# Mutating a minibinder against a DUF2442 protein

The target is a DUF2442 domain-containing protein from Lachnospiraceae. Its binding site spans the N-terminus and neighbouring loops, strands and helix, and mixes aromatic side chains with aspartates.

Target sequence: MFHTIKSIKPLNDYILLATFTDNTVKIYDVKPLFTTIDAFKSLQHTPGLFEQVKVDVGGYGISWNDYLDLSCDDIREKVIIQDKEKIFKYA

Starting minibinder, 86 residues: MSALRRALVEVARRMYGEEAGPERVADRGLAIIRSMGRAADFVELPTSELAEIAREARREDPELRRIPEEELTAFFKVVRQALFRQ

Predicted complex (target, then binder):
């Protein structure tokens, strides 16, 4: 079972507001990915790219471009067990 | 058993359920990926390349053809994401 995404809204400071199809709302901070996944640095270095995020077909994820995406699981659950400080930051 | 096959099975089960035969769906998808020579670098493929795999799968496999191209592309994207986290 996937908790699929209904809508995604880019906020300031690389924060995403995600609404799921069950109407749950999550605030997701993309900034930790800049140090753990090199491809995500392009969100910092390409003006306007962060705001171009769209919900993938079926709501299984979100995408910025051909190379940058996150799954609905990534946004809903943030299960990075070995990185508690990144997982438990709320903004 | 390969990490790619395990990810395909896991995602097929979650996305389509047990009644769809997730191992069969996974083996059909894996066969297409292998026939295109893309198994070794699957985790690095951009979405456009995953869409090409989806199109080939729909051309060659009657069961996979029933899945719209965009949904099958989404399936492969979720598989890639599952592989990345392993």
């Amino acid at each position: 079972m996937f908790h699929t995404i209904k809508s995604i809204k880019p906020l300031n400071d690389y924060i995403l507001l995600a609404t799921f199809t069950d109407n749950t709302v999550k605030i997701y901070d993309v900034k930790p990915l800049f140090t753990t996944i090199d491809a995500f640095k392009s969100l910092q270095h390409t003006p306007g790219l962060f705001e171009q995020v769209k919900v993938d077909v079926g709501g299984y994820g979100i995408s910025w471009n051909d190379y940058l995406d996150l799954s609905c699981d990534d946004i809903r659950e943030k299960v990075i067990i070995q990185d508690k400080e990144k997982i438990f930051k709320y903004a | 058993m390969s990490a790619l096959r395990r990810a395909l099975v896991e995602v097929a089960r979650r996305m389509y359920g047990e009644e769809a035969g997730p191992e069969r769906v996974a083996d059909r998808g894996l066969a297409i990926i292998r026939s295109m020579g893309r198994a070794a670098d699957f985790v690095e493929l951009p979405t456009s390349e995953l869409a090409e795999i989806a199109r080939e799968a729909r051309r060659e496999d009657p069961e996979l053809r029933r899945i719209p191209e965009e949904e099958l592309t989404a399936f492969f994207k979720v598989v890639r994401q599952a592989l990345f986290r392993q």

All structures and binding outcomes here are computational estimates, and none has been measured. Each candidate is made from the parent sequence, meaning the best design so far, and is compared with it. Mutations always refer to the binder.

## The target's N-terminus and acidic surface

Q: What happens when Arg14Trp, Glu71Gln and Arg85Lys are made together?

A: The candidate ranks far lower, and the model cannot place it reliably. In the parent, Arg14 in helix 1 hydrogen bonds to target Met1, packs against Phe2 and forms a salt bridge with Asp73, which neutral tryptophan cannot do. In helix 5, Glu71 has no stable contact, while Arg85 pairs with target Asp74. Losing the charge at 14 is a plausible cause, but it is not tested alone.

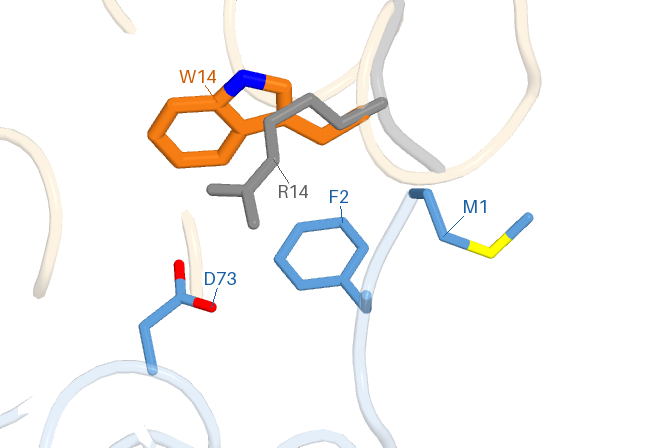
Arg14Trp laid onto the parent's pose near target Met1, Phe2 and Asp73, with the old side chain gray, the new one orange and target residues blue. These views use one predicted model apiece and draw its polar contacts as dashes; the text follows the consensus of the predictions, so the two can differ.

Q: How do Arg14Glu, Thr47Ile and Phe84Glu fare?

A: Computed binding goes down sharply, with no dependable pose. Glu14 would face target Asp73 with a like charge. Ile47, in helix 3, lacks the hydroxyl that threonine offers the backbone of target Asp66, and Glu84 replaces a helix 5 ring resting on target Ile37. Any of these could contribute.

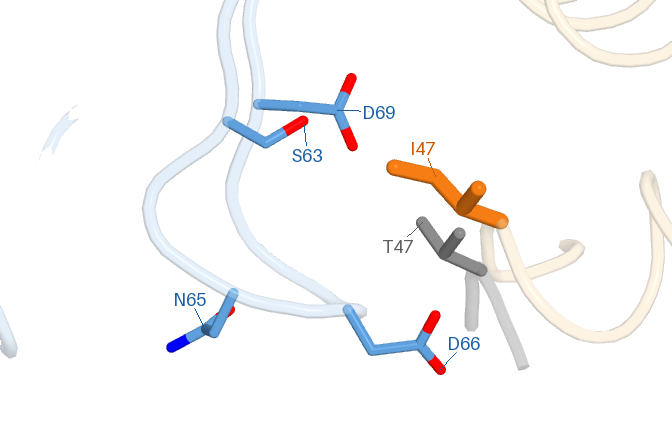
Thr47Ile with target Ser63, Asn65, Asp66 and Asp69.

Q: What does Lys77Arg do in helix 5?

A: It is predicted to diminish binding. Lys77 forms a salt bridge with target Asp56, hydrogen bonds to Ser63 and lies against Asp69. Arginine still reaches both aspartates but loses the bond to Ser63, suggesting that lysine's compact tip fits better.

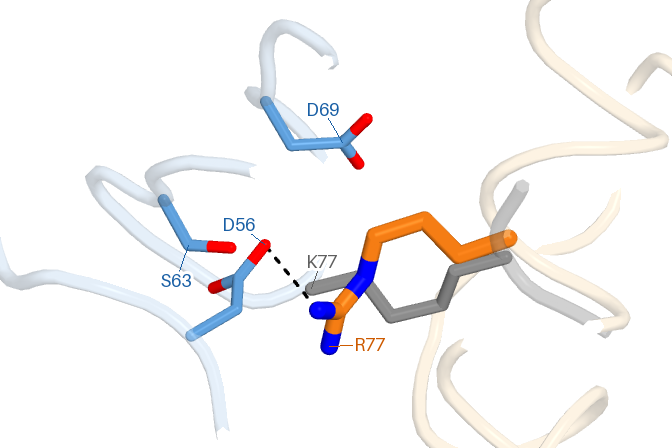
Lys77Arg among target Asp56, Ser63 and Asp69.

Q: What is the effect of Glu19Ser, Thr73Ile and Gln81Arg?

A: This candidate ranks far higher and becomes the parent, with all three mutations carried forward. Gln81, in helix 5, hydrogen bonds to target Asp69 and touches Ser71. Arginine trades that bond for a salt bridge with Asp74 and packs along Asp69, Leu70 and Ser71. A long cation plausibly suits this acidic stretch. Binder positions 19 (loop) and 73 (helix 5) make no lasting contact before or after, though they may contribute indirectly.

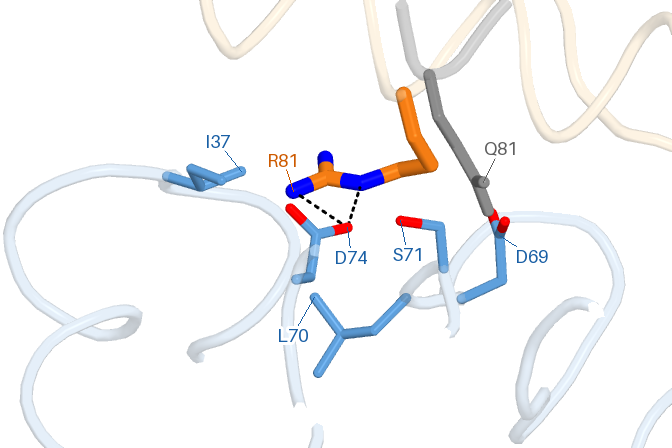
Gln81Arg with target Ile37, Asp69, Leu70, Ser71 and Asp74.

## The Asp66 loop and the binder's helix 5

Q: Where do Pro46His, Thr47Lys and Ser48Arg leave the design?

A: It is much less likely to bind, by the model, and no convincing complex emerges. The parent's Pro46, in the loop before helix 3, rests on target Asp66 and Tyr67, while Thr47 and Ser48 hold Asp66 through backbone and side-chain hydrogen bonds. This close fit probably needs small residues more than added positive charge.

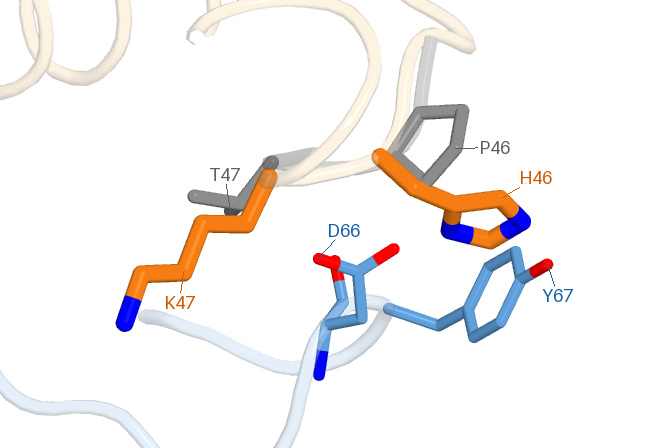
Thr47Lys and Pro46His superimposed on the parent's pose beside target Asp66 and Tyr67.

Q: What follows from Arg85Asn, near the binder's C-terminus?

A: It is predicted to boost binding and joins the parent sequence. In the preceding design, Arg85 forms salt bridges with target Asp73 and Glu77. Asparagine instead hydrogen bonds to Asp74. With the binder's Arg81 already pairing there, a short neutral partner may fit better than another bulky cation.

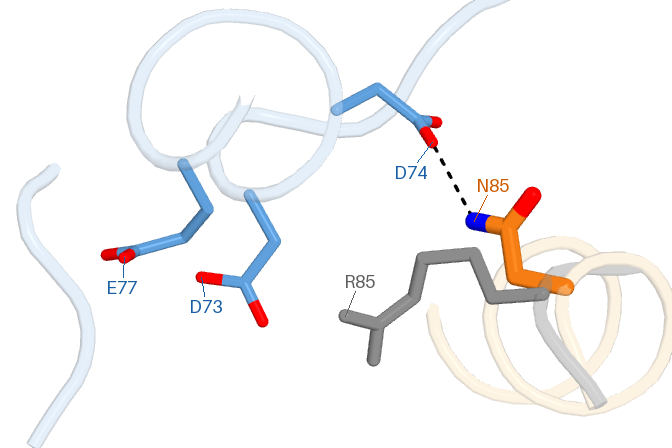
Arg85Asn near target Asp73, Asp74 and Glu77.

Q: How does Arg81Tyr compare?

A: It ranks much lower. Tyrosine still touches target Ser71 and hydrogen bonds to Asp74, but the salt bridge and the Leu70 contact disappear. Binder Asn85 also loses target Asp74, and binder Val11 leaves target Phe2. A new salt bridge from binder Lys77 to target Asp69 does not compensate. This single mutation supports a real role for arginine at 81.

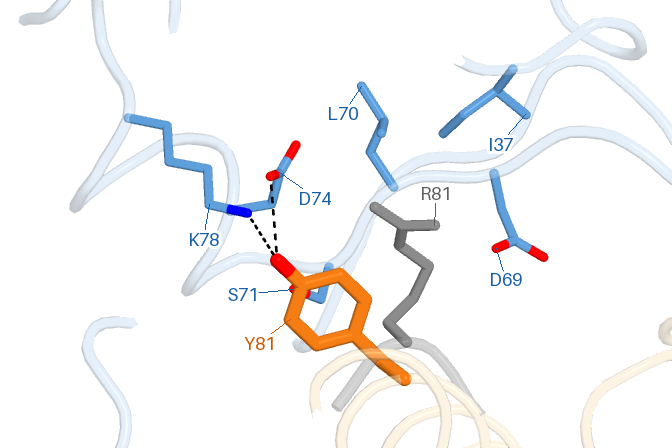
Arg81Tyr with target Ile37, Asp69, Leu70, Ser71, Asp74 and Lys78.

Q: What about Arg80Tyr, next door in helix 5?

A: The mutation is predicted to be very harmful, leaving the pose uncertain. Arg80 forms a salt bridge with target Asp69. Tyrosine offers bulk and a hydroxyl, but no charge to sustain that pairing.

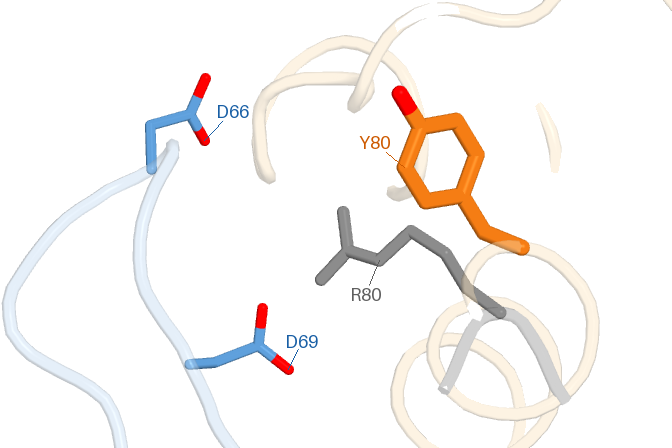
Arg80Tyr laid onto the parent's pose near target Asp66 and Asp69.

Q: And Arg80Glu?

A: Computed binding again goes down steeply, and the binder has no reliable placement. Glutamate would turn the attraction to target Asp69 into repulsion. Since neutral tyrosine also fares badly, the missing positive charge may be explanation enough.

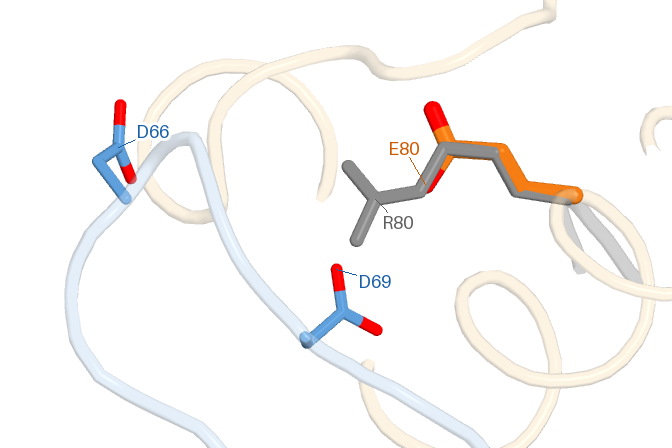
Arg80Glu overlaid on the parent's pose, with target Asp66 and Asp69.

Q: What comes of Ser48Gly, Glu70Arg and Phe84Arg?

A: The candidate ranks far below the parent. Gly48 keeps its backbone bond to target Asp66 but has no hydroxyl to add. In helix 5, Arg70 only grazes target Val57, where glutamate packs, and Arg84 abandons target Ile37 for a salt bridge with Asp69. Binder Arg81 also pairs with that aspartate, while binder Lys77 loses it and Val11 loses target Phe2. Extra salt bridges apparently cannot replace the lost packing and hydrogen bonding.

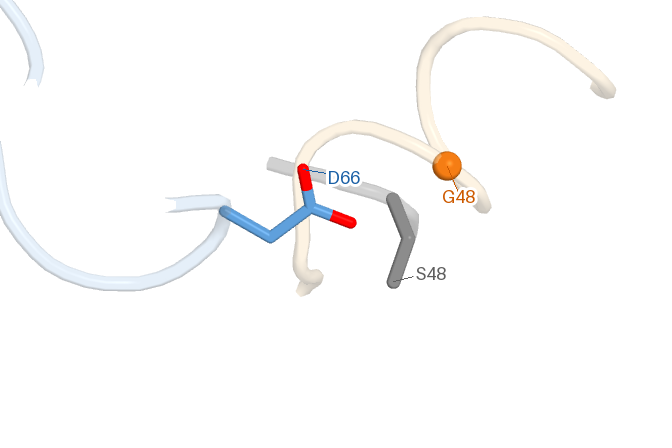
Ser48Gly beside target Asp66.

## The aromatic patch and the surrounding aspartates

Q: How does the model judge Met15Leu, Ser48Ala and Arg66Ala?

A: Together they are predicted to diminish binding. Met15, in helix 1, touches both target Phe2 and Tyr60. Leucine keeps Phe2 and gains a backbone bond to Met1, but misses Tyr60. Ala48 retains only the backbone bond to target Asp66, and binder position 66, in helix 4, has no stable contact either way.

Elsewhere, binder Glu70 and Glu71 gain contacts with the target's aromatic patch, while Val11 and Arg14 leave target Phe2 and Lys77 loses target Ser63. The cost cannot be assigned to one mutation.

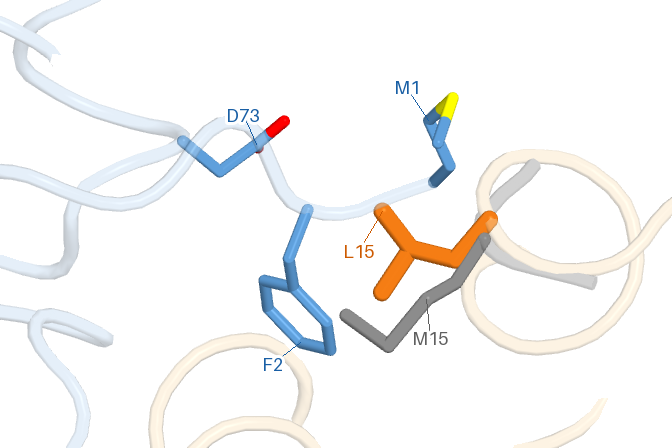
Met15Leu near target Met1, Phe2 and Asp73, with the old binder laid onto the new pose.

Q: What does Arg80Ala do?

A: It makes the design far less likely to bind, by the model, with no trustworthy pose. Alanine adds neither bulk nor repulsion, so the likeliest problem shared by the replacements at 80 is the lost salt bridge to target Asp69.

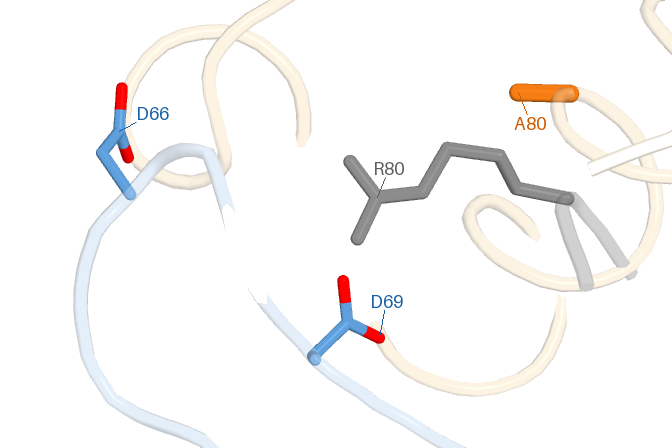
Arg80Ala placed on the parent's pose near target Asp66 and Asp69.

Q: How does Lys77Gln turn out?

A: It ranks far lower, and its placement is unresolved. Glutamine can donate hydrogen bonds but cannot reproduce lysine's salt bridge to target Asp56. Taken with the arginine result, this suggests that charge is essential here and shape also matters.

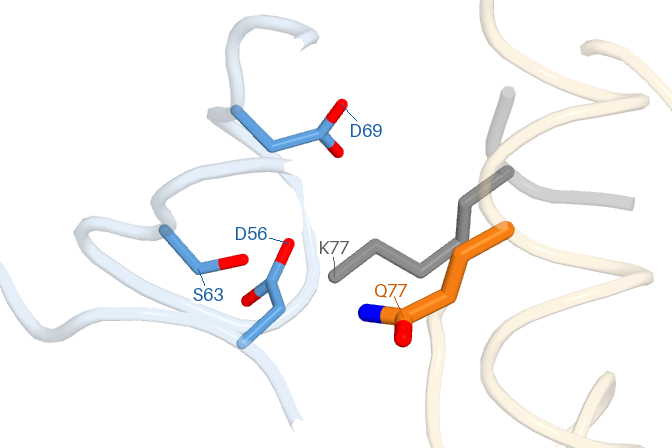
Lys77Gln with target Asp56, Ser63 and Asp69.

Q: What is the result of Arg14Lys?

A: It is predicted to be harmless, ranking about level with the parent, which keeps Arg14. Lysine preserves the packing on target Phe2 and the salt bridge to Asp73, although the backbone bond to Met1 is lost. A long side chain with a positive tip seems sufficient.

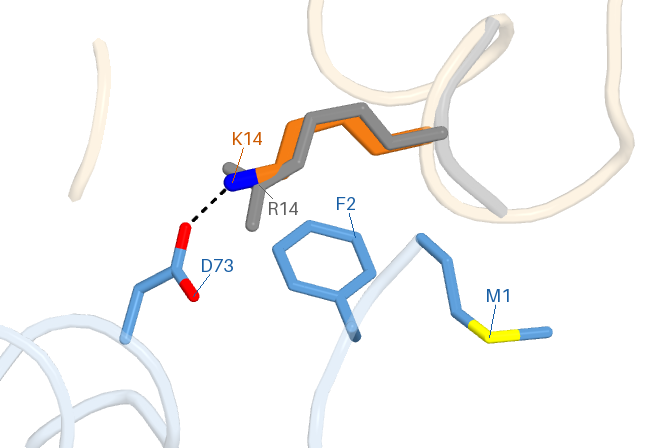
Arg14Lys beside target Met1, Phe2 and Asp73.

Q: How do Arg14Gln, Met15Gly and Ala74Arg perform?

A: Computed binding goes down markedly, and the model settles on no clear pose. Gln14 lacks the charge for target Asp73. Gly15 removes the side chain covering target Phe2 and Tyr60 and may loosen helix 1. Arg74 adds bulk in helix 5, where alanine just brushes target Val57 and Tyr60. Their effects cannot be separated.

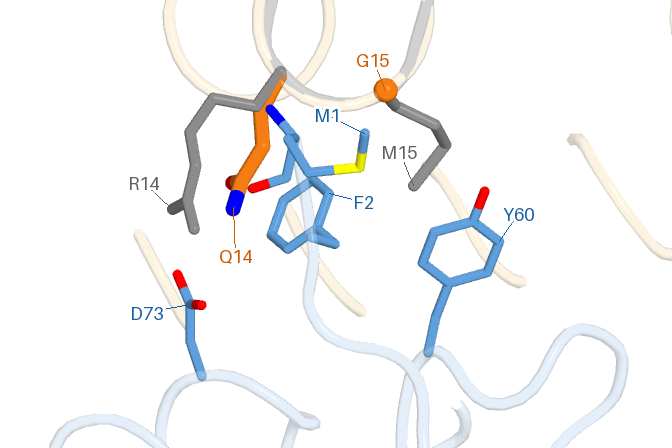
Arg14Gln and Met15Gly laid onto the parent's pose near target Met1, Phe2, Tyr60 and Asp73.

Q: What happens with Arg14Glu, Lys77Arg and Phe84His?

A: The combination is predicted to be strongly harmful, and the pose shifts. Glu14 makes no lasting contact, giving up target Met1, Phe2 and Asp73. Arg77 pairs with target Asp56 and Asp69 but again misses Ser63, while His84 keeps the packing on target Ile37.

Binder Val11, Met15 and Thr47 lose contacts with target Phe2, Tyr60 and the Asp66 backbone, respectively. New contacts from binder Met15, Thr47 and Glu70 do not make up the difference. Charge reversal at 14 probably adds to the cost already seen for Arg77.

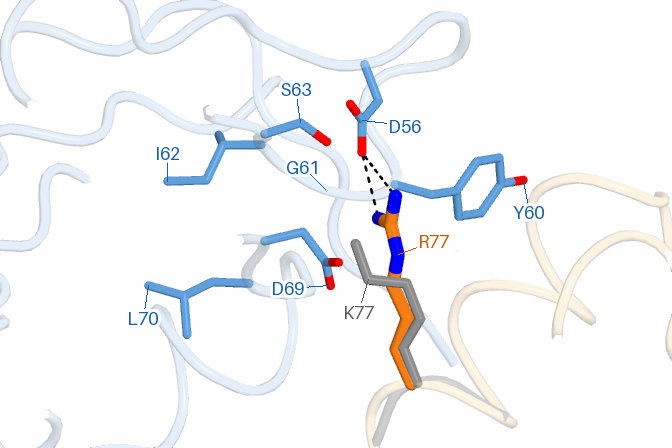
Lys77Arg with target Asp56, Tyr60, Gly61, Ile62, Ser63, Asp69 and Leu70, with the old binder laid onto the new pose.

Q: What do Val11Ile, Met15Val and Val78Trp do together?

A: The candidate ranks much lower and yields no credible pose. In the parent, Val11 and Met15 in helix 1 and Val78 in helix 5 all pack on target Phe2, and the latter two also touch Tyr60. The replacements remain hydrophobic, so shape is the likely problem: tryptophan and isoleucine may crowd the patch, while valine lacks methionine's reach.

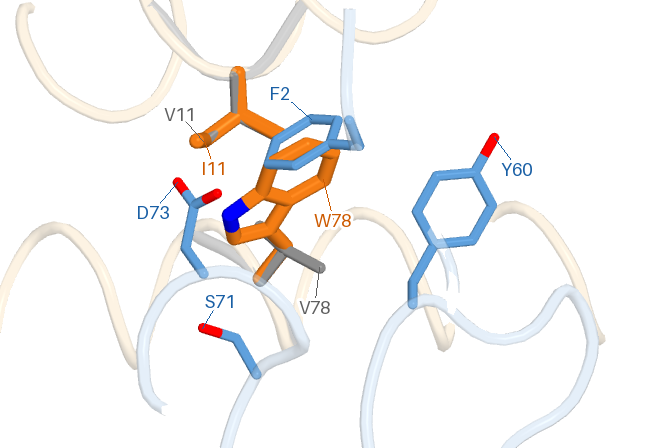
Val78Trp and Val11Ile overlaid on the parent's pose, with target Phe2, Tyr60, Ser71 and Asp73.

## The complete interface

The best design carries Glu19Ser, Thr73Ile, Gln81Arg and Arg85Asn. It ranks far higher than the start, and its interface is predicted with confidence.

Final sequence: MSALRRALVEVARRMYGESAGPERVADRGLAIIRSMGRAADFVELPTSELAEIAREARREDPELRRIPEEELIAFFKVVRRALFNQ

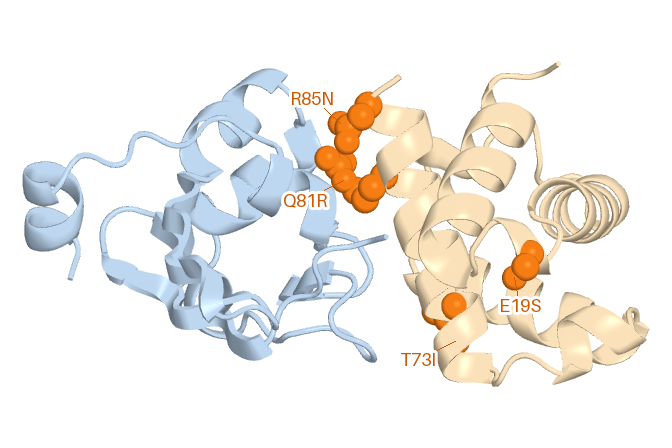
The final complex, with the target pale blue, the binder pale orange and side chains that differ from the start as orange spheres.

The predictions favor well-placed positive charges on the binder: arginine or lysine at 14 for target Asp73, lysine at 77 for Asp56 and Ser63, arginine at 80 for Asp69, and arginine at 81 for Asp74. At 85, they prefer neutral asparagine to arginine.

They also favor keeping the binder's Val11, Met15 and Val78 on the target's Phe2 and Tyr60 patch, Glu70 against Val57, and Phe84 on Ile37. The compact Pro46, Thr47 and Ser48 segment suits the target's Asp66 loop. Evidence for these positions comes from combined mutations, so individual preferences are less certain.

By the model, the changes to avoid are removing or reversing the key positive charges, crowding the aromatic patch or the Asp66 loop, and adding arginines simply because the target is acidic.